Researcher: The target is a DUF4242 domain-containing protein from a Chloroflexota bacterium.

Target sequence: MLGDTTPGFSTGLSTLPDSLARRSAHNGRSVSLFIVDRIIPGLTVQQLGIAQHAMVESARRLGGNGARIRYIRSTLIPAQSRCLCLFEADHRNLVRTVNETAQFPFSRIDEALELATPLTVTAT

Starting binder: ERMKRKGSSKDYDEFLKKFAKLLEKFAKKNGIPLDVEEYLKKLEKTGIEATFEISPDVLTIDFREI

Predicted starting complex, target first:
């Protein structure tokens, strides 16, 4: 059992329960992060704005029905015709539903692990 | 470039014009048609404040609450 610098399966703490490695986040509200990756040649600003608005509204509607999902961020990389969208949600299918409802095509949806530090440094 | 609103309604109008110029320049450089007023109107209707980061090659729109 390693120390506090090894988060995950064990607490790394001497006498504390082993199940507490990420207890607060798991017990309070257990959501995952998802990155939606898409390549859309010829994407217009009108299409982007419509899709963003529709994704916010779809996530709100699902939330009103008890689902946990939130649209967090989009990054547009025109040289690659690429748009990356970040979501927080209980399940991949919620993210798929939001993107399909918004008619915003995608190549893949990848689950990501939540980092211990909420701050993400953008280096681009 | 990240931009913040400041001051009176006159200063806000100048902020919008400067930000709109940056978006238009980004769109022209990248060959993307952009109606800045329509785009900002769509984002406003979400009811969520957004921040923007613009470089010549990348645009990021973030809806995270602060």

Modeller: All structures and binding effects here are computed, not measured, and may be mistaken.

Researcher: How should a binder with leucine in place of Tyr39 rank against the starting template?

Modeller: Below it, by prediction. Tyr39, in the binder's second helix, rests against the target's Val45, Leu48 and Gly49 and hydrogen-bonds to its Gln52. The variant has no reliable bound structure, perhaps because leucine supplies neither the broad ring nor the hydroxyl.

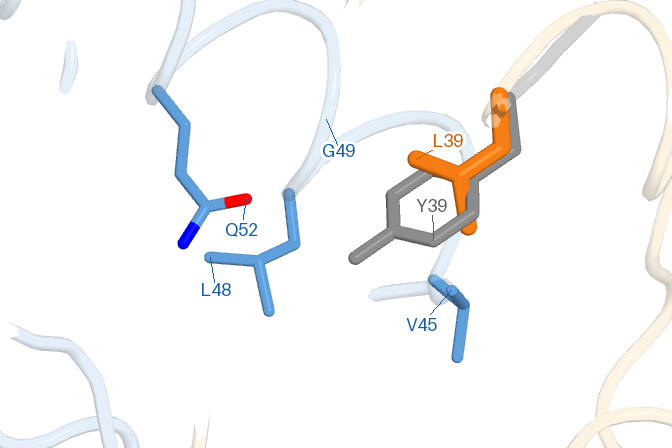
Leucine (new, orange) in place of Tyr39 (old, gray), with target Val45, Leu48, Gly49 and Gln52 (blue). Throughout, dashed lines are the polar contacts of just the one model drawn; the discussion ignores those that don't recur across predictions.

Researcher: What are serine in place of Asp57 and lysine in place of Arg64 likely to do to binding?

Modeller: Diminish it, the prediction says. The binder's loop residue Asp57 grazes target Leu76, Ile77 and Pro78, and its second-strand Arg64 grazes target Arg70 and Ile72. The variant's placement is uncertain, and such faint contacts don't explain the loss.

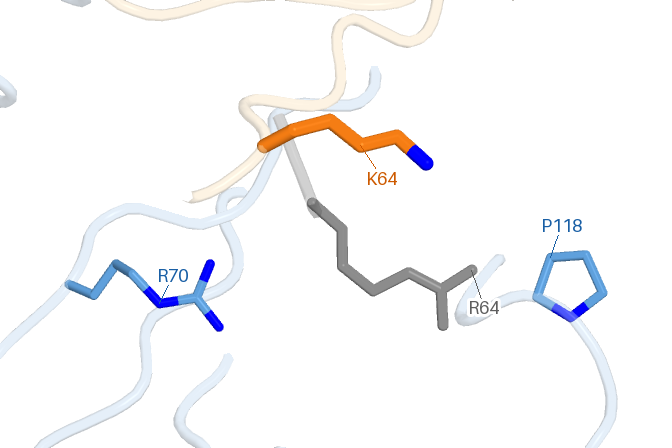
Lysine in place of Arg64, with target Arg70 and Pro118.

Researcher: Tighter or looser with glycine in place of Tyr39 and arginine in place of Lys45?

Modeller: Looser, as modelled, with no dependable fit. Binder Lys45 only brushes target His53. I suspect the glycine, which removes the tyrosine's contacts and tends to destabilize helices, but this step doesn't separate the mutations.

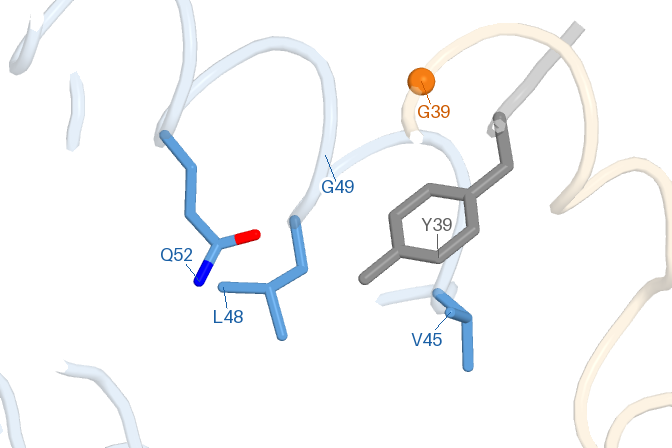
Glycine in place of Tyr39, with target Val45, Leu48, Gly49 and Gln52.

Researcher: Keep or cut phenylalanine in place of Val36, lysine in place of Pro56 and asparagine in place of Asp57?

Modeller: Cut; predicted binding worsens and the complex becomes uncertain. The binder's helical Val36 and loop Pro56 make no lasting target contact, and its Asp57 is peripheral. The contacts offer no explanation, though the binder's own fold might suffer.

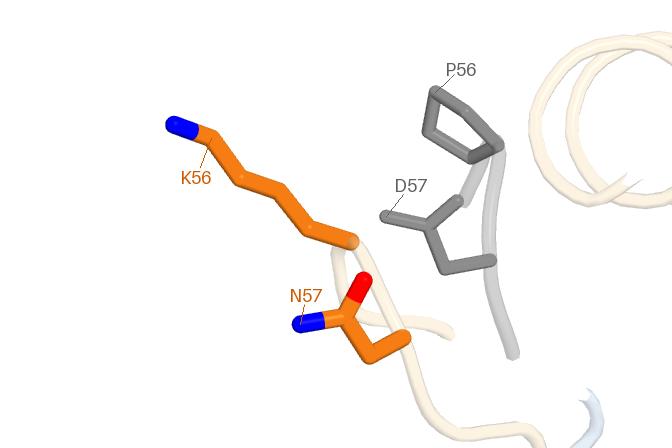
Asparagine in place of Asp57 and lysine in place of Pro56, with no target residue near enough to draw.

Researcher: Do glutamine in place of Glu44 and asparagine in place of Ile48 leave binding unchanged?

Modeller: Yes, about unchanged in the prediction. Binder position 44 has no steady target contact either way. In the nearby loop, Ile48 lies against target Val56 and Arg60, which the polar asparagine only skims, so that packing seems dispensable. The starting design remains the template.

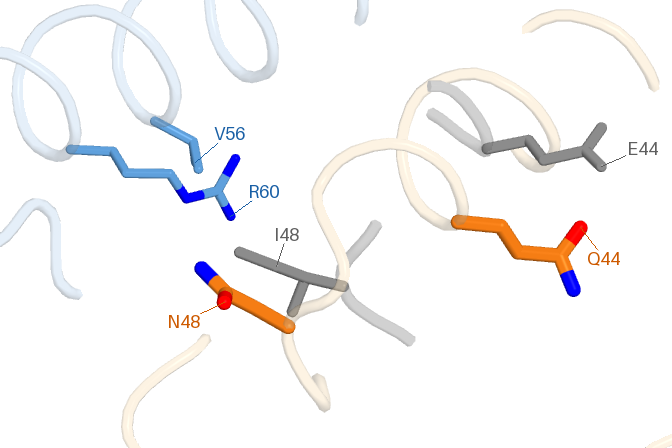
Asparagine in place of Ile48 and glutamine in place of Glu44, with target Val56 and Arg60.

Researcher: Where does a variant rank with leucine in place of Phe26, threonine in place of Leu59 and isoleucine in place of Asp62?

Modeller: Below the template, with no trustworthy computed complex. Phe26, in the binder's first helix, covers target Leu76 and Pro78. On its second strand, Leu59 pairs backbones with target Leu76, and Asp62 forms a salt bridge with target Arg73. Reduced hydrophobic surface could matter, but no mutation can be singled out.

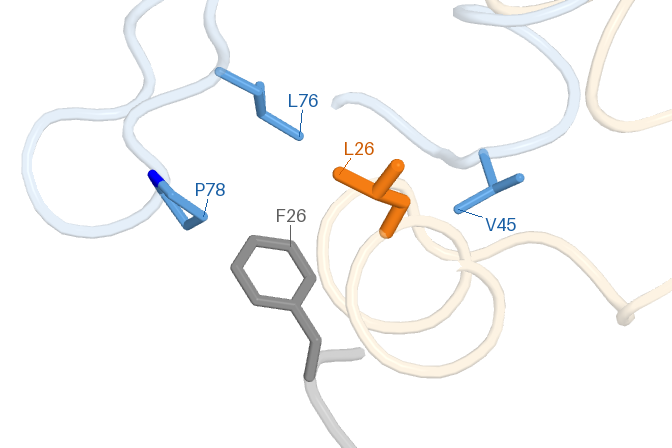
Leucine in place of Phe26, overlaid on the template's pose, with target Val45, Leu76 and Pro78.

Researcher: What's the likely effect of leucine in place of Phe26 with glutamate in place of Ile61?

Modeller: Weaker predicted binding, with no clear docking position. Binder Ile61 hydrogen-bonds to target Ser74 backbone to backbone. Glutamate could do that too, but it adds charge and favors strands less. Losing the phenylalanine ring may also contribute.

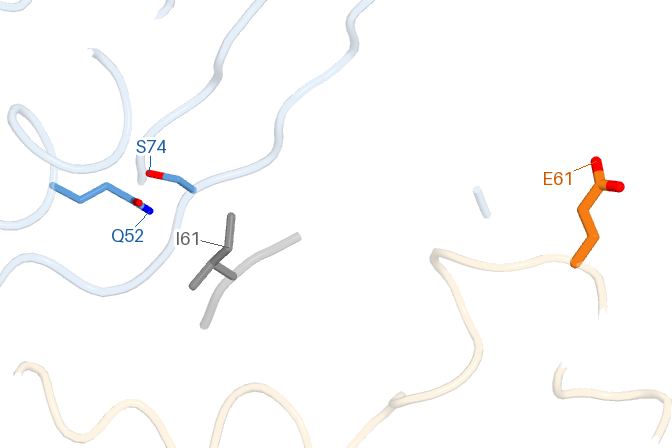
Glutamate in place of Ile61, overlaid on the template's pose, with target Gln52 and Ser74.

Researcher: Tighter or looser after serine in place of Tyr39, tryptophan in place of Thr46 and phenylalanine in place of Arg64?

Modeller: Looser is the prediction, and the new contacts can't be trusted. Thr46, in the binder's second helix, meets target His53 and Val56 and makes a backbone hydrogen bond with target Arg60. Tryptophan might crowd that spot, while serine probably can't span the surface tyrosine covers.

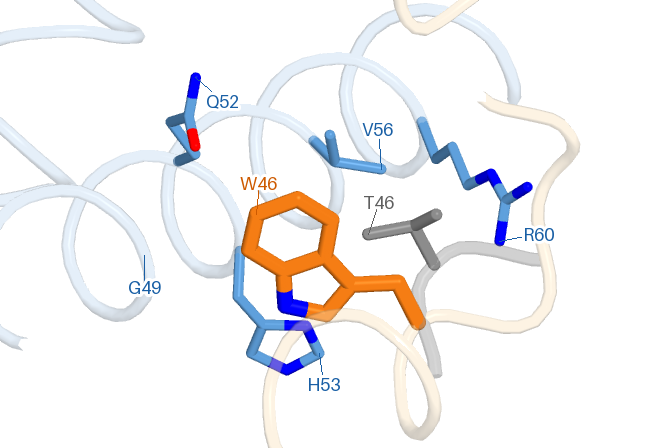
Tryptophan in place of Thr46, with target Gln52, His53, Val56 and Arg60.

Researcher: Your call on arginine in place of Glu53, tyrosine in place of Asp57 and lysine in place of Glu65?

Modeller: Cut; modelled binding worsens, without a settled arrangement. Glu53, on the binder's first strand, has no persistent target contact, and the other two touch lightly, binder Glu65 at target Arg70. Added positive charge might be unwelcome near the target's arginines, but that is conjecture.

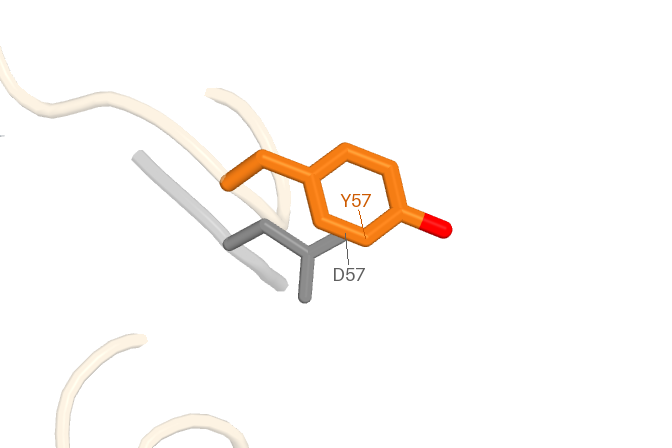
Tyrosine in place of Asp57, with no target residue within drawing range.

Researcher: Is binding unchanged with tyrosine in place of Leu34, histidine in place of Val58 and proline in place of Asp62?

Modeller: No, it is predicted to fall, and the fit is unresolved. The binder's loop Leu34 leans on target Val45, while its Val58 skims target Thr75 and Leu76. Proline removes the salt bridge and could distort the pairing strand, though the other mutations may share the blame.

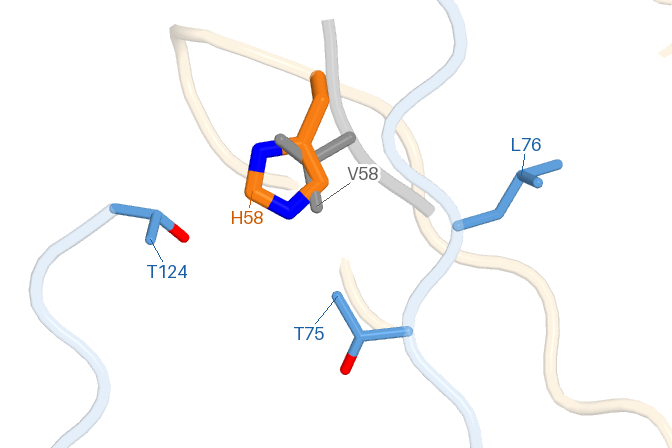
Histidine in place of Val58, overlaid on the template's pose, with target Thr75, Leu76 and Thr124.

Researcher: How does valine in place of Tyr39 rank?

Modeller: Below the template in predicted binding, with no credible placement. Like leucine, valine cannot reproduce the hydrogen bond to target Gln52 or the ring's flat surface. Hydrophobicity alone appears insufficient here.

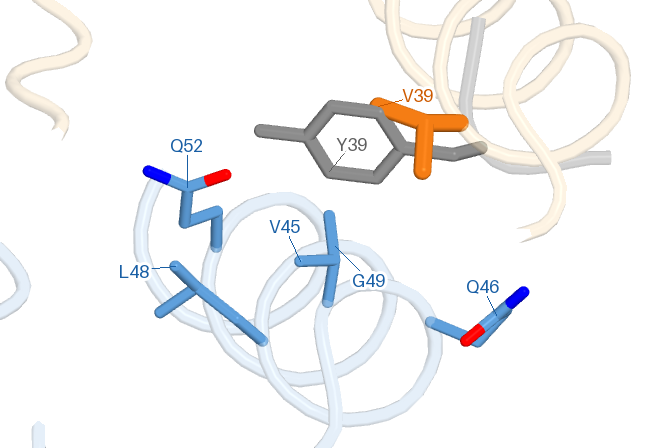
Valine in place of Tyr39, with target Val45, Leu48, Gly49 and Gln52.

Researcher: What's valine in place of Arg64 likely to do?

Modeller: Likely diminish binding, and the modelled complex is unreliable. This mutation stands alone, so the arginine seems to matter, yet its slight contact with target Arg70 and Ile72 doesn't reveal why.

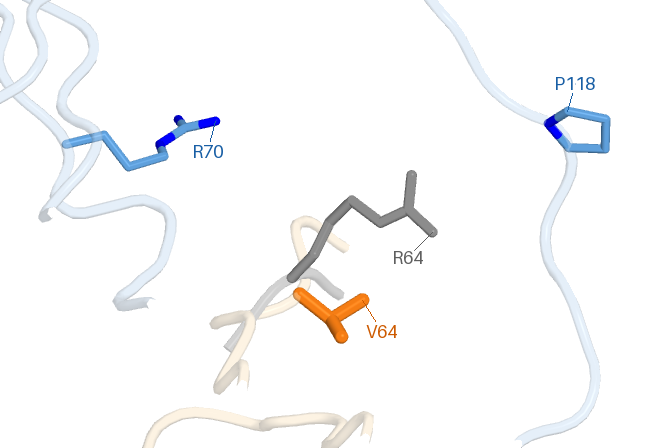
Valine in place of Arg64, with target Arg70 and Pro118.

Researcher: Tighter or looser with aspartate in place of Thr46 and leucine in place of Ile61?

Modeller: Looser, as computed, with no well-defined complex, so the template is still the starting design. Aspartate would put charge beside the target's hydrophobic Val56. Leucine lacks isoleucine's branching next to the backbone, which may support the strand pairing with target Ser74. Either could be responsible.

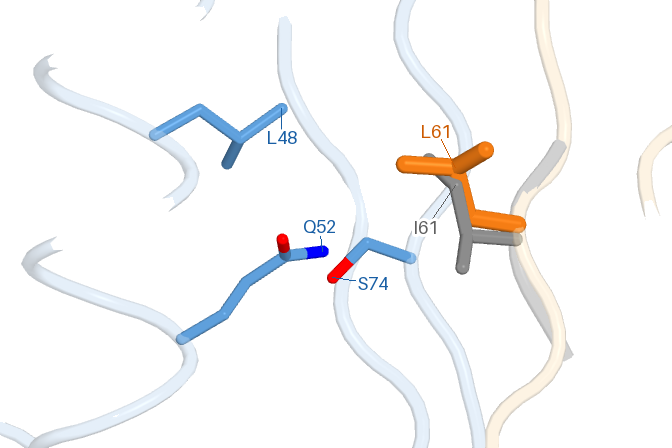
Leucine in place of Ile61, with target Leu48, Gln52 and Ser74.

Researcher: Keep, cut or indifferent on threonine in place of Lys42?

Modeller: Keep; predicted binding improves greatly, and this becomes the template. Both side chains sit against target Gly49 from the binder's second helix. Binder Lys45 now settles against target His53, while packing is lost between binder Thr60 and target Arg73, and between binder Phe63 and target Ile72. A shorter, uncharged residue may fit better over the glycine, though the contacts don't fully account for so large a gain.

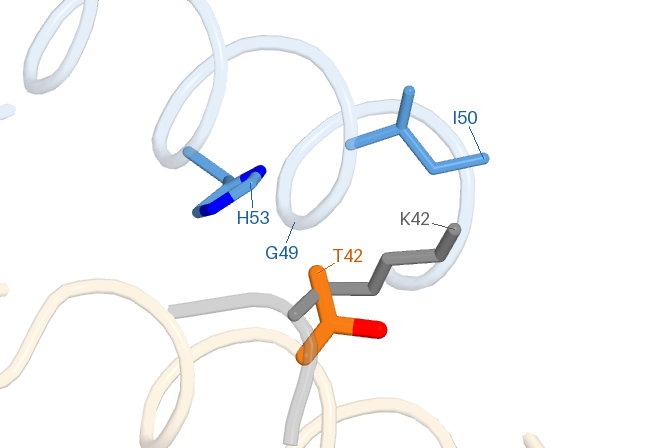
Threonine in place of Lys42, with the earlier binder overlaid on the new pose, beside target Gly49, Ile50 and His53.

Researcher: Does binding hold steady with aspartate in place of Glu38, tryptophan in place of Phe52, aspartate in place of Thr60 and glutamate in place of Asp62?

Modeller: No, predicted binding drops sharply, leaving no convincing fit. In the template, binder Glu38 meets target Gln46, binder Phe52 brushes target Ser10, and binder Thr60 hydrogen-bonds to target Thr75. Aspartate is a poor strand former at 60, and the longer glutamate might misalign the salt bridge to target Arg73, but these effects are entangled.

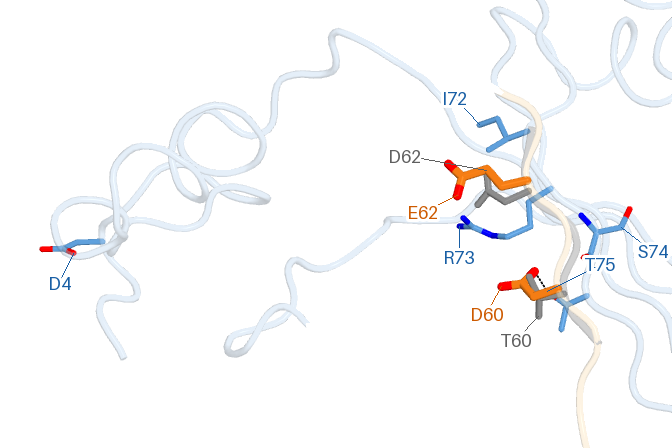
Aspartate in place of Thr60 and glutamate in place of Asp62, with target Ile72, Arg73, Ser74 and Thr75.

Researcher: How should isoleucine in place of Thr60 with valine in place of Ile61 rank?

Modeller: Above the template, by prediction, so both carry forward. Binder Ile60 gives up threonine's hydrogen bond and lies against target Arg73 and Thr75, while binder Val61 keeps the backbone bond to target Ser74. Both residues favor strands, and isoleucine may suit the nonpolar parts of those target side chains, although neither mutation is isolated.

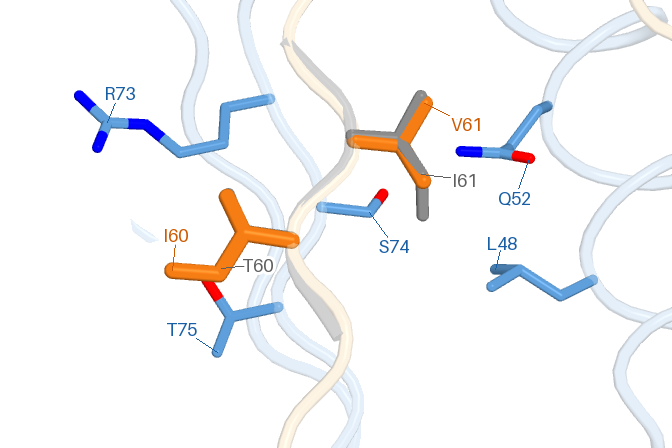
Isoleucine in place of Thr60 and valine in place of Ile61, with target Arg73, Ser74 and Thr75.

Researcher: What's likely with leucine in place of Ile32, glutamate in place of Pro33, leucine in place of Ile48 and threonine in place of Ser55?

Modeller: Enhanced binding is expected, and all join the template. In the binder's loops, Leu32 retains target Pro78 but loses target Thr44, Glu33 only grazes that threonine where proline rested against it, and Leu48 retains target Val56. Binder position 55 still has no steady target contact. These contacts don't explain the gain.

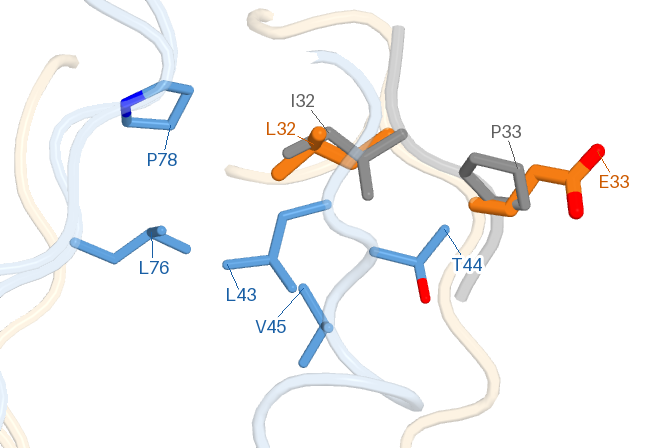
Leucine in place of Ile32 and glutamate in place of Pro33, with target Thr44, Val45 and Pro78.

Researcher: Tighter or looser after tyrosine in place of Leu16, alanine in place of Val36 and threonine in place of Asp62?

Modeller: Tighter, as modelled, and all are kept. The binder's helical positions 16 and 36 lack lasting target contacts before and after. Its Thr62 hydrogen-bonds to target Arg73, replacing aspartate's salt bridge and packing. The charge pair thus appears unnecessary, and threonine's strand preference may help, but the credit belongs to the set.

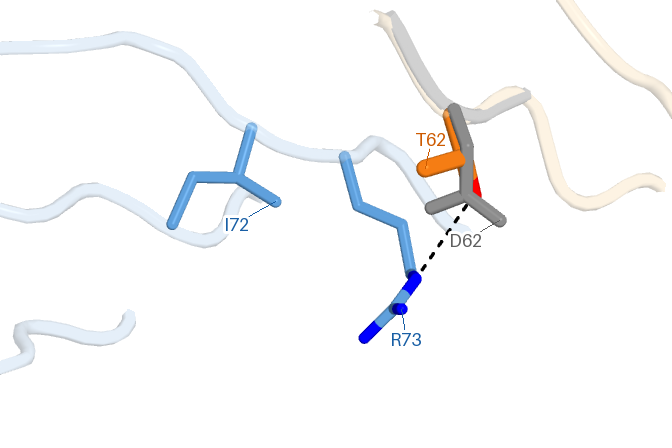
Threonine in place of Asp62, with target Ile72 and Arg73.

Researcher: Which design is best overall?

Modeller: The one from that step, which has a confidently modelled interface and is predicted to bind far better than the start.

Its sequence: ERMKRKGSSKDYDEFYKKFAKLLEKFAKKNGLELDAEEYLKTLEKTGLEATFEITPDVLIVTFREI

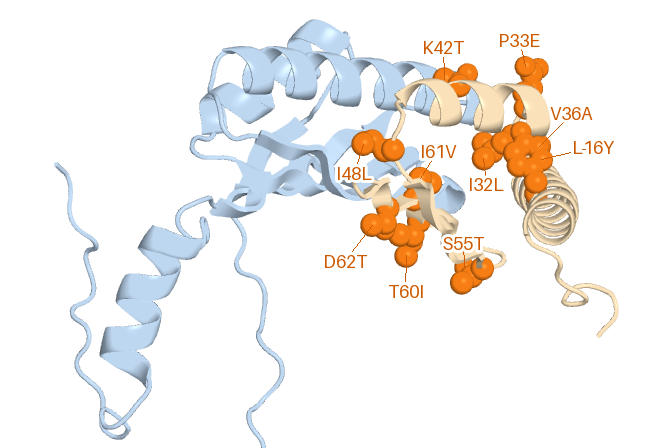
The whole final complex, with the target pale blue, the binder pale orange and side chains differing from the start as orange spheres.

Researcher: What does this target want from a binder?

Modeller: The predictions favor a strand whose backbone at binder positions 59, 61 and 63 pairs with target Leu76, Ser74 and Ile72. Side chains branched next to the backbone seem to suit it, with Ile60, Val61 and Thr62 in the best binder.

Against the target's helix, they favor binder Tyr39 reaching target Val45, Gly49 and Gln52, compact Thr42 over that glycine, and Thr46 beside target His53 and Val56. Binder Phe26, Leu32 and Leu34 supply hydrophobic cover for target Pro78 and Val45.

They most clearly disfavor aliphatic replacements for binder Tyr39 and valine in place of its Arg64. More tentatively, since the evidence comes from combined mutations, they argue against losing the ring at binder position 26, acidic residues at 46, 60 or 61, and proline in the pairing strand.